User: The target is a type II toxin-antitoxin system RelE/ParE family toxin from Lacticaseibacillus.

Target sequence: MYRVNIYPEARADLFKLEAYLTQSFGHRIANQKIKSLLDQLDGLSYFPRLGKRVPQFVEMESANLFTLQAGKNTVLYHVNDDQAVISIYAVIDIRSELIRAKAFFFRERD

Starting nanobody, numbered sequentially along the chain: QVQLVESGGGSVQAGGSLRLSCAASGNTFSIKVLGWFRQAPGKEREGVAALFRSTGITYYADSVKGRFTVSLDNAKNTVYLQMNSLKPEDTALYYCAAELETDDYGSDRRREFQYWGQGTQVTVSA

The two are predicted to dock like this:
């Protein structure tokens, strides 16, 4: 099974999301939403390719970058098959252009 | 501690159905994930399905998606694997496994199943 590693940038995203949900809906709902999101990230341990491959990287056969739609959030992640590691790069509420920019930034990280 | 006991295995013809049961006992409130695994003769053990207890979220291997369904009866502490449209390649020893909640909510999230059943045999003939 794959190990899931949440990058500092994605951890910061989760912290901001939790704060927003707490302020908007209270602690109970925020905790439920964050737990559900974390469970979906943990599901990548069993099914690394559950998301959609990011198609805009023409140059990189080694760019195993994917997006997973988890409720209203899009998760940008990388699959390292050699080390069996999933790297979570970002958790964002904004659609494909920001995802493409973040994917380009992270494309060679792992 | 947690004990897991599988049942419901047997022999069926291709296209048939079986329902596996896994009864959990002991300290079951700490269970985070209930998983089904299988091992065919001469092959490595593989994951089949998983259920996250608190959220009810489920995951399936591609080879069984659409045919198998995992579910949980909390009142009985029993997880089920409904196997429909069975194929000869589904023949294997099926294991139930449990992963407990951990105190570590850190950025490095490892999957470890601490408890395993003894397995139940499923045989699908052509």
């Amino acid at each position: 099974m794959y190990r899931v590693n949440i990058y500092p940038e994605a951890r910061a995203d989760l912290f901001k999301l939790e704060a927003y949900l707490t302020q908007s809906f209270g602690h109970r709902i925020a905790n439920q939403k964050i737990k559900s999101l974390l469970d979906q990230l943990d599901g990548l341990s069993y099914f690394p390719r559950l998301g959609k491959r990011v198609p805009q990287f023409v140059e990189m056969e080694s760019a195993n970058l994917f997006t997973l739609q988890a409720g209203k959030n899009t998760v940008l992640y990388h699959v390292n098959d050699d080390q069996a590691v999933i790297s979570i790069y970002a958790v964002i509420d904004i659609r494909s252009e920001l995802i493409r920019a973040k994917a380009f930034f992270f494309r060679e990280r792992d | 501690q947690v004990q897991l006991v599988e049942s419901g295995g047997g022999s069926v013809q291709a296209g048939g159905s079986l329902r596996l049961s896994c009864a959990a006992s002991g300290n079951t409130f700490s269970i985070k994930v209930l998983g089904w695994f299988r091992q065919a003769p001469g092959k490595e053990r593989e994951g089949v399905a998983a259920l996250f207890r608190s959220t009810g979220i489920t995951y399936y291997a591609d080879s069984v998606k659409g045919r198998f369904t995992v579910s949980l009866d909390n009142a009985k502490n029993t997880v089920y694997l409904q196997m429909n449209s069975l194929k000869p390649e589904d023949t294997a020893l099926y294991y139930c496994a449990a992963e407990l909640e951990t105190d570590d909510y850190g950025s490095d999230r490892r999957r470890e199943f601490q408890y395993w059943g003894q397995g139940t045999q499923v045989t699908v003939s052509a």

Advisor: Every structure and binding effect here is computed, not measured.

User: Should I expect F52→R + D108→N + R110→K in the binder to boost binding?

Advisor: No, expect a decline. Binder F52 in CDR2 originally lies against target D39, D42, G43 and Y46. In CDR3, D108 forms a salt bridge with target R3, which R110 also touches despite their shared charge. The new design cannot be placed reliably on the target, so no single swap can be blamed.

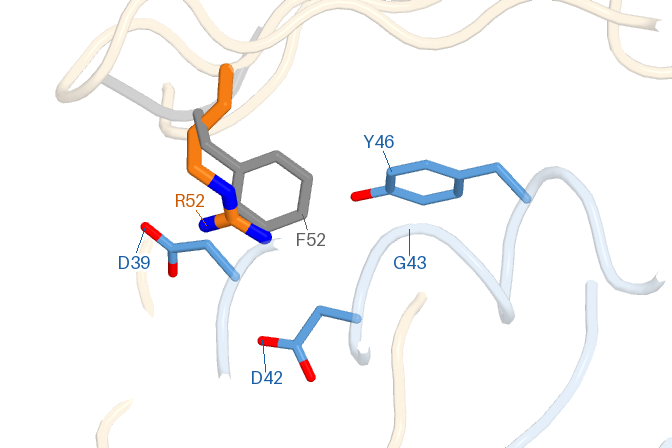
F52→R beside target D39, D42, G43 and Y46, with the old side chain gray, the new one orange and target residues blue. The close-ups each come from a single predicted structure, whose polar contacts are dashed; only those that persist from model to model count as bonds in the text.

User: Tell me whether I57→L + Y105→L + R109→K improves affinity.

Advisor: No, predicted affinity drops. In the starting binder, I57 touches target Q40 and Y105 makes a backbone hydrogen bond to target R11. Binder R109 pairs backbones with target V4, rests on I6 and L38, and forms a salt bridge with D42. Lysine keeps the charge but lacks arginine's broad hydrogen-bonding head. That may matter, though three swaps and an uncertain structure leave the cause open.

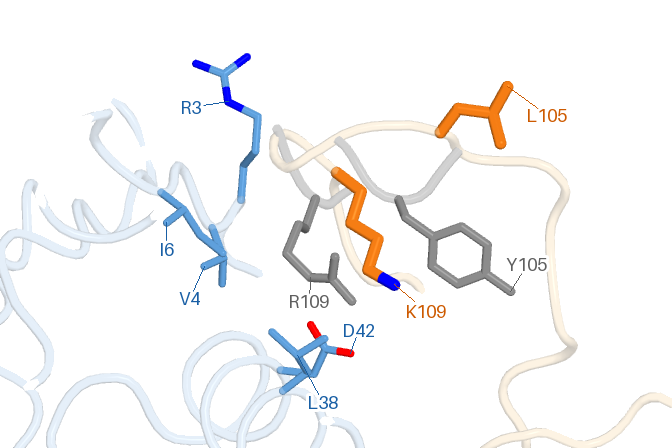
R109→K and Y105→L with target R3, V4, I6, L38 and D42.

User: Is F52→Y + S54→V + R111→N tolerated without loss of affinity?

Advisor: No, affinity is predicted to fall. Binder F52 gains a hydroxyl, and S54, which only grazes the target, turns hydrophobic. Binder R111 normally lies along target M1, D42 and S45, with a salt bridge to D42 that neutral asparagine cannot make. No dependable complex emerges to show which change matters.

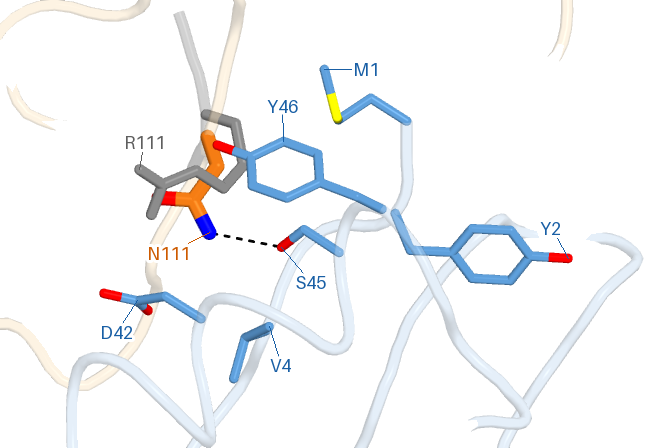
R111→N with target M1, D42, S45 and Y46.

User: Is E101→Q + F113→V harmful or helpful?

Advisor: Harmful, according to the prediction. These CDR3 swaps remove the charge that pairs with target K35 and the ring that covers target M1 and Y46. The resulting binding mode is uncertain, and their effects cannot be separated.

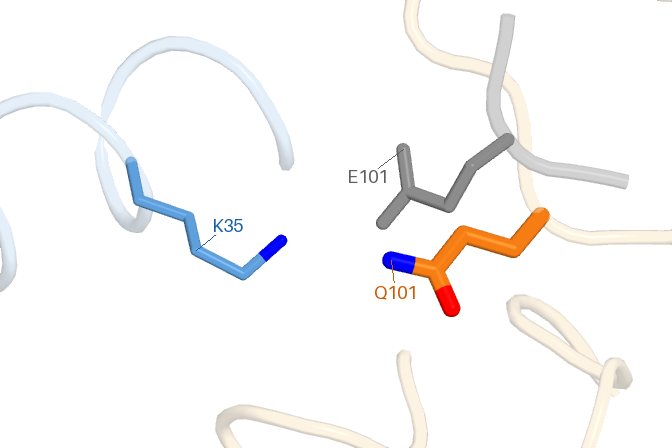
E101→Q with target K35.

User: Does R110→Y bring about stronger binding than the incumbent, the best design so far?

Advisor: No, modelled binding weakens, and the starting design stays. Taking a positive charge away from target R3 might seem to relieve repulsion, but binder R110 also packs against that residue. With no trustworthy placement for the variant, the contacts don't explain the loss.

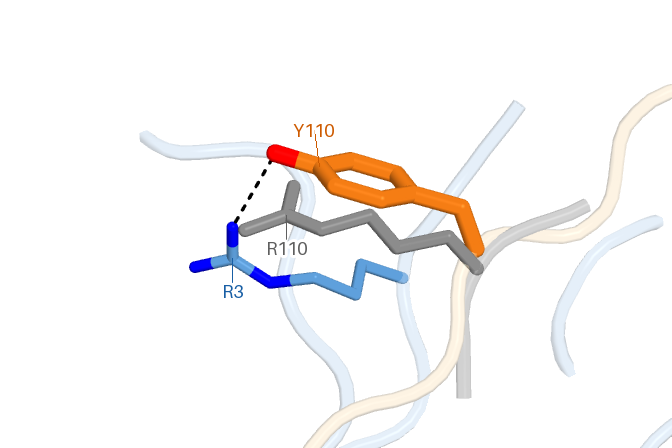
R110→Y with target R3.

User: Should I expect A50→I to boost binding?

Advisor: Yes, a large boost is predicted. Binder A50 in CDR2 scarcely reaches target Y46, whereas isoleucine presses against both Y46 and F47. Binder Y59 also gains contact with target Q40. The larger hydrophobic side chain probably fills a gap beside the two aromatic rings. This design becomes the incumbent.

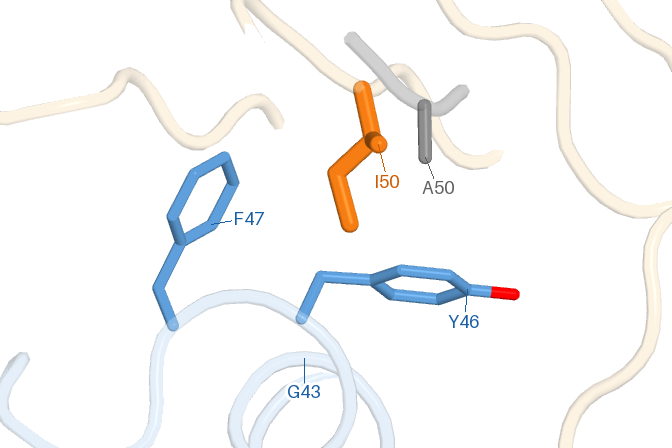
A50→I with target G43, Y46 and F47.

User: Can you tell me whether R111→V improves affinity?

Advisor: No, computed affinity drops. Valine still touches target D42, S45 and Y46 and adds a backbone hydrogen bond to Y46, but the salt bridge to D42 disappears. Target M1 also loses binder residues 111 and F113 while picking up E112. The long, positive arginine seems to suit this acidic spot better.

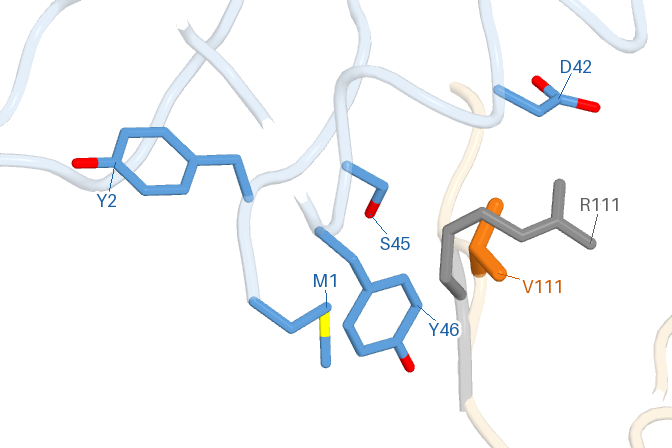
R111→V with target M1, D42, S45 and Y46.

User: Is Y59→E + Y105→R + F113→I tolerated without loss of affinity?

Advisor: No, a large loss is predicted. In the incumbent, Y59 covers target Q40, G43, F47 and L50, binder Y105 meets target R11 and L38, and binder F113 meets target M1 and Y46. Glutamate on a largely nonpolar patch and arginine near target R11 could both be costly, but there is no reliable complex to confirm either.

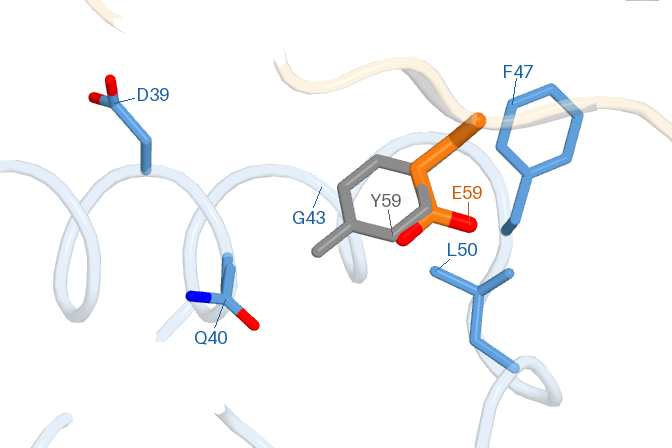
Y59→E, laid onto the earlier design's pose, with target Q40, G43, F47 and L50.

User: Is Y59→Q harmful or helpful?

Advisor: Neither, as modelled. Glutamine keeps this CDR2 position against target G43, F47 and L50 and hydrogen-bonds to the backbone of Q40. Elsewhere, binder S54 gains a hydrogen bond to target K35, while some packing on target S36 and Y46 is lost. The ring appears dispensable, but the incumbent stays.

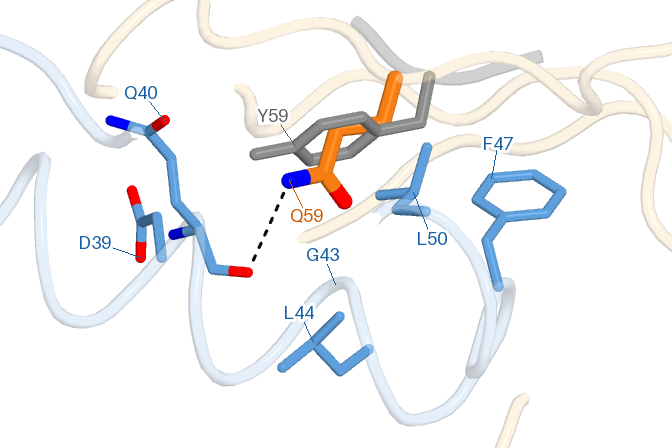
Y59→Q with target Q40, G43, F47 and L50.

User: Does T55→S + R110→Y bind more strongly than the incumbent?

Advisor: No, predicted binding weakens. Serine in CDR2 keeps threonine's hydrogen bond to target D39 but loses its contact with S36. Tyrosine finds no lasting partner to replace target R3, and binder R109 slips off target L38. The decline echoes that of R110→Y alone, though serine may contribute.

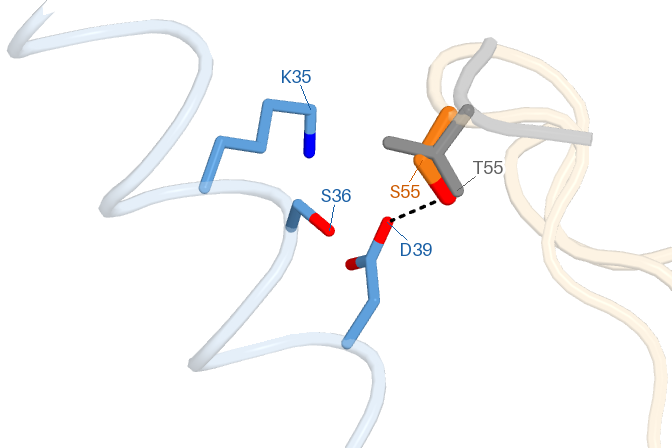
T55→S with target K35, S36 and D39.

User: Should I expect F52→N + S107→I + R110→Y to boost binding?

Advisor: No, expect a steep decline. The binder gives up the ring lying over target D39, D42 and G43, and again carries tyrosine at 110. Binder S107 pairs backbones with target I6, an arrangement that bulky isoleucine might disturb. The complex is too uncertain to apportion the damage.

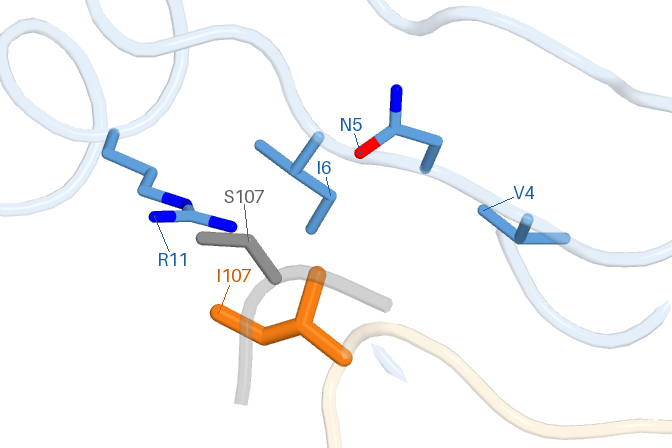
S107→I with target V4, N5, I6 and R11.

User: Tell me whether Y59→Q + S107→D + D108→N improves affinity.

Advisor: Yes, predicted affinity improves. Binder D107 keeps the backbone pairing with target I6 and adds a salt bridge to R11. Binder N108 trades a salt bridge with target R3 for a hydrogen bond, and binder Q59 again bonds to the backbone of target Q40. There are costs: binder E101 loses its salt bridge to target K35, packing on target L38 goes, and binder R109 now sits near the like-charged target R11.

Since Y59→Q alone is neutral, the CDR3 pair probably supplies the gain, perhaps through the new salt bridge. All three swaps join I50 in the incumbent.

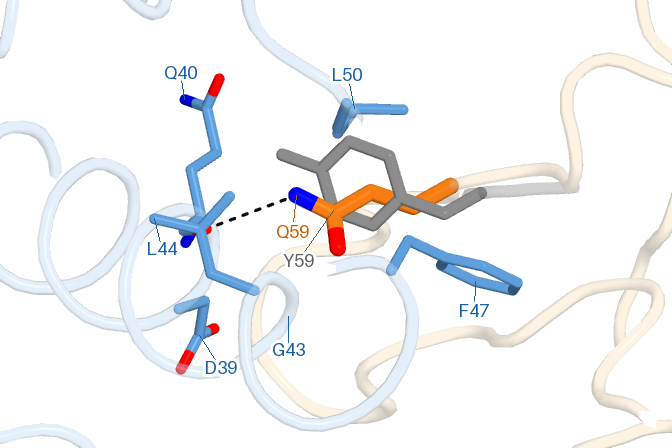
Y59→Q with target Q40, G43, L44, F47 and L50.

User: Is T55→S + R110→E + E112→F tolerated without loss of affinity?

Advisor: No, a loss is expected. Serine retains the hydrogen bond to target D39, and binder position 112 only brushes target M1 before and after. Glutamate touches target R3, whereas the incumbent's R110 has no consistent contact. These contacts offer no clear reason for the decline.

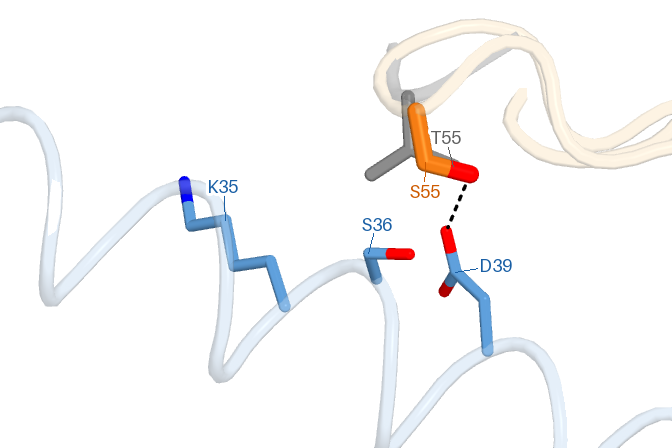
T55→S beside target K35, S36 and D39.

User: Is T55→S alone harmful or helpful?

Advisor: Neither, by the prediction, so T55 stays. Packing shifts from target K35 and D39 to S36, while the hydrogen bond to D39 survives. Either small hydroxyl side chain seems adequate, which points to the swaps at binder 110 and 112 for the previous loss.

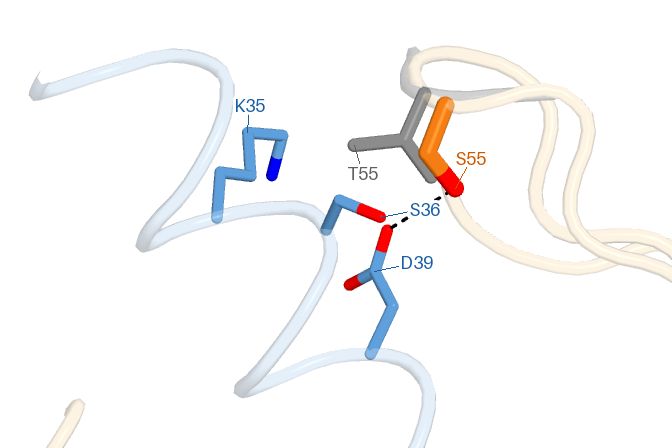
T55→S near target K35, S36 and D39.

User: Does I50→Y + F52→V + F113→S bring about stronger binding than the incumbent?

Advisor: No, computed binding weakens sharply. Together, the three original side chains cover target M1, D39, D42, G43, Y46 and F47. Tyrosine may crowd the space that isoleucine fits, while valine and serine offer less nonpolar surface. Without a credible bound structure, that remains conjecture.

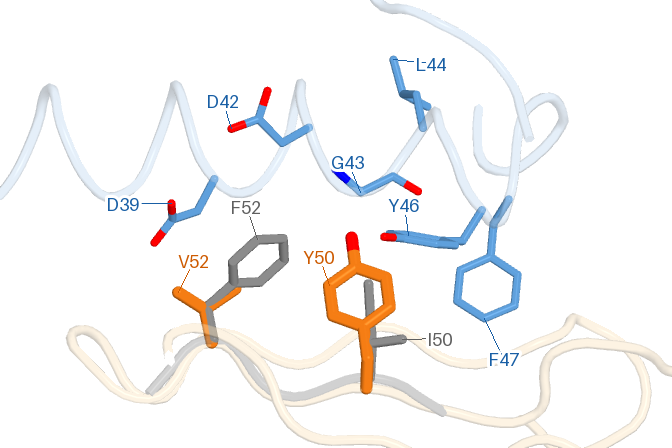
I50→Y and F52→V, laid onto the earlier design's pose, with target D39, D42, G43, Y46 and F47.

User: Should I expect S54→A to boost binding?

Advisor: No, expect essentially no change. Binder S54 in CDR2 only skims target D39, and alanine makes no lasting contact, so the hydroxyl probably contributes little. Binder R110 regains contact with target R3, but the incumbent stands.

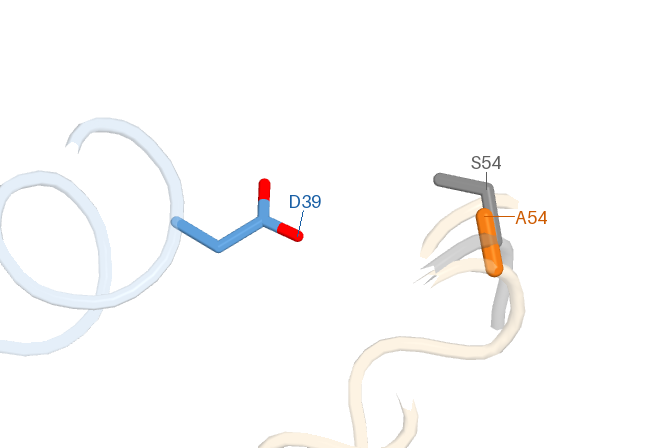
S54→A with target D39.

User: Can you tell me whether N108→Y improves affinity?

Advisor: No, predicted affinity drops a long way. Tyrosine lies against target R3 and N5 but loses asparagine's hydrogen bond to R3. Next door, binder D107 loses both its backbone pairing and its packing with target I6. The bulky ring probably pushes this stretch of CDR3 away from the target strand.

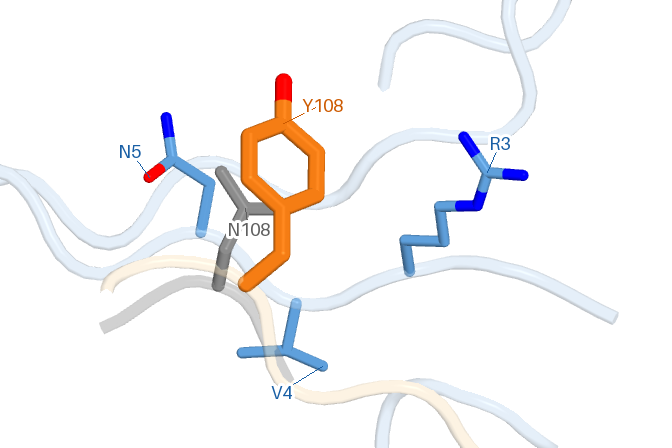
N108→Y with target R3, V4 and N5.

User: Is S54→A + F113→V tolerated without loss of affinity?

Advisor: Yes, and predicted affinity even improves, so both swaps are kept. Alanine again has no steady partner, and valine only grazes target M1 and Y46, where phenylalanine made fuller contact. Binder R111 meanwhile shifts from target Y46 to M1.

S54→A alone is neutral, which implicates F113→V, at least in this pairing, though the contacts don't clearly explain the gain. The earlier loss with E101→Q + F113→V may reflect the glutamine or the different background.

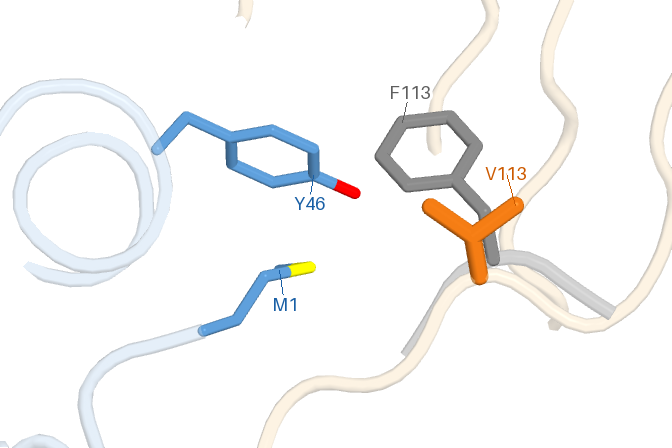
F113→V with target M1 and Y46.

User: Which design is best overall?

Advisor: The one carrying A50→I + S54→A + Y59→Q + S107→D + D108→N + F113→V. It is predicted to bind far better than the start, with a confidently modelled interface.

Final sequence: QVQLVESGGGSVQAGGSLRLSCAASGNTFSIKVLGWFRQAPGKEREGVAILFRATGITQYADSVKGRFTVSLDNAKNTVYLQMNSLKPEDTALYYCAAELETDDYGDNRRREVQYWGQGTQVTVSA

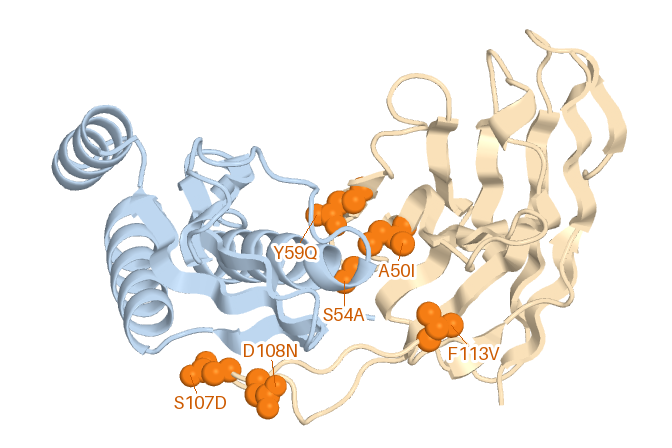
The whole final complex, with the target pale blue, the binder pale orange and side chains that differ from the start as orange spheres.

User: What does this target want from a binder?

Advisor: The predictions favor a grip on both a helix and a strand. Around the helix, they favor isoleucine at binder 50 against target Y46 and F47, the clearest single gain. Binder F52 covers target D39, D42 and G43, and every design replacing it fares worse, though always alongside other swaps. Binder 55 can use threonine or serine to bond with target D39, and binder 59 takes tyrosine or glutamine over target F47 and L50. Positive binder residues K32, R109 and R111 surround target D42.

Along the strand, the predictions favor keeping the backbones of binder 107 and 109 paired with target I6 and V4. The best design combines aspartate at 107, facing target R11, with a compact polar asparagine at 108, facing target R3. Binder 54 needs no hydroxyl, and 113 can do without its ring in the final background.

They disfavor tyrosine at binder 108 or 110 and trading away R111's salt bridge. They also caution against removing R110 merely because it sits near a like charge, since no design that replaces it improves.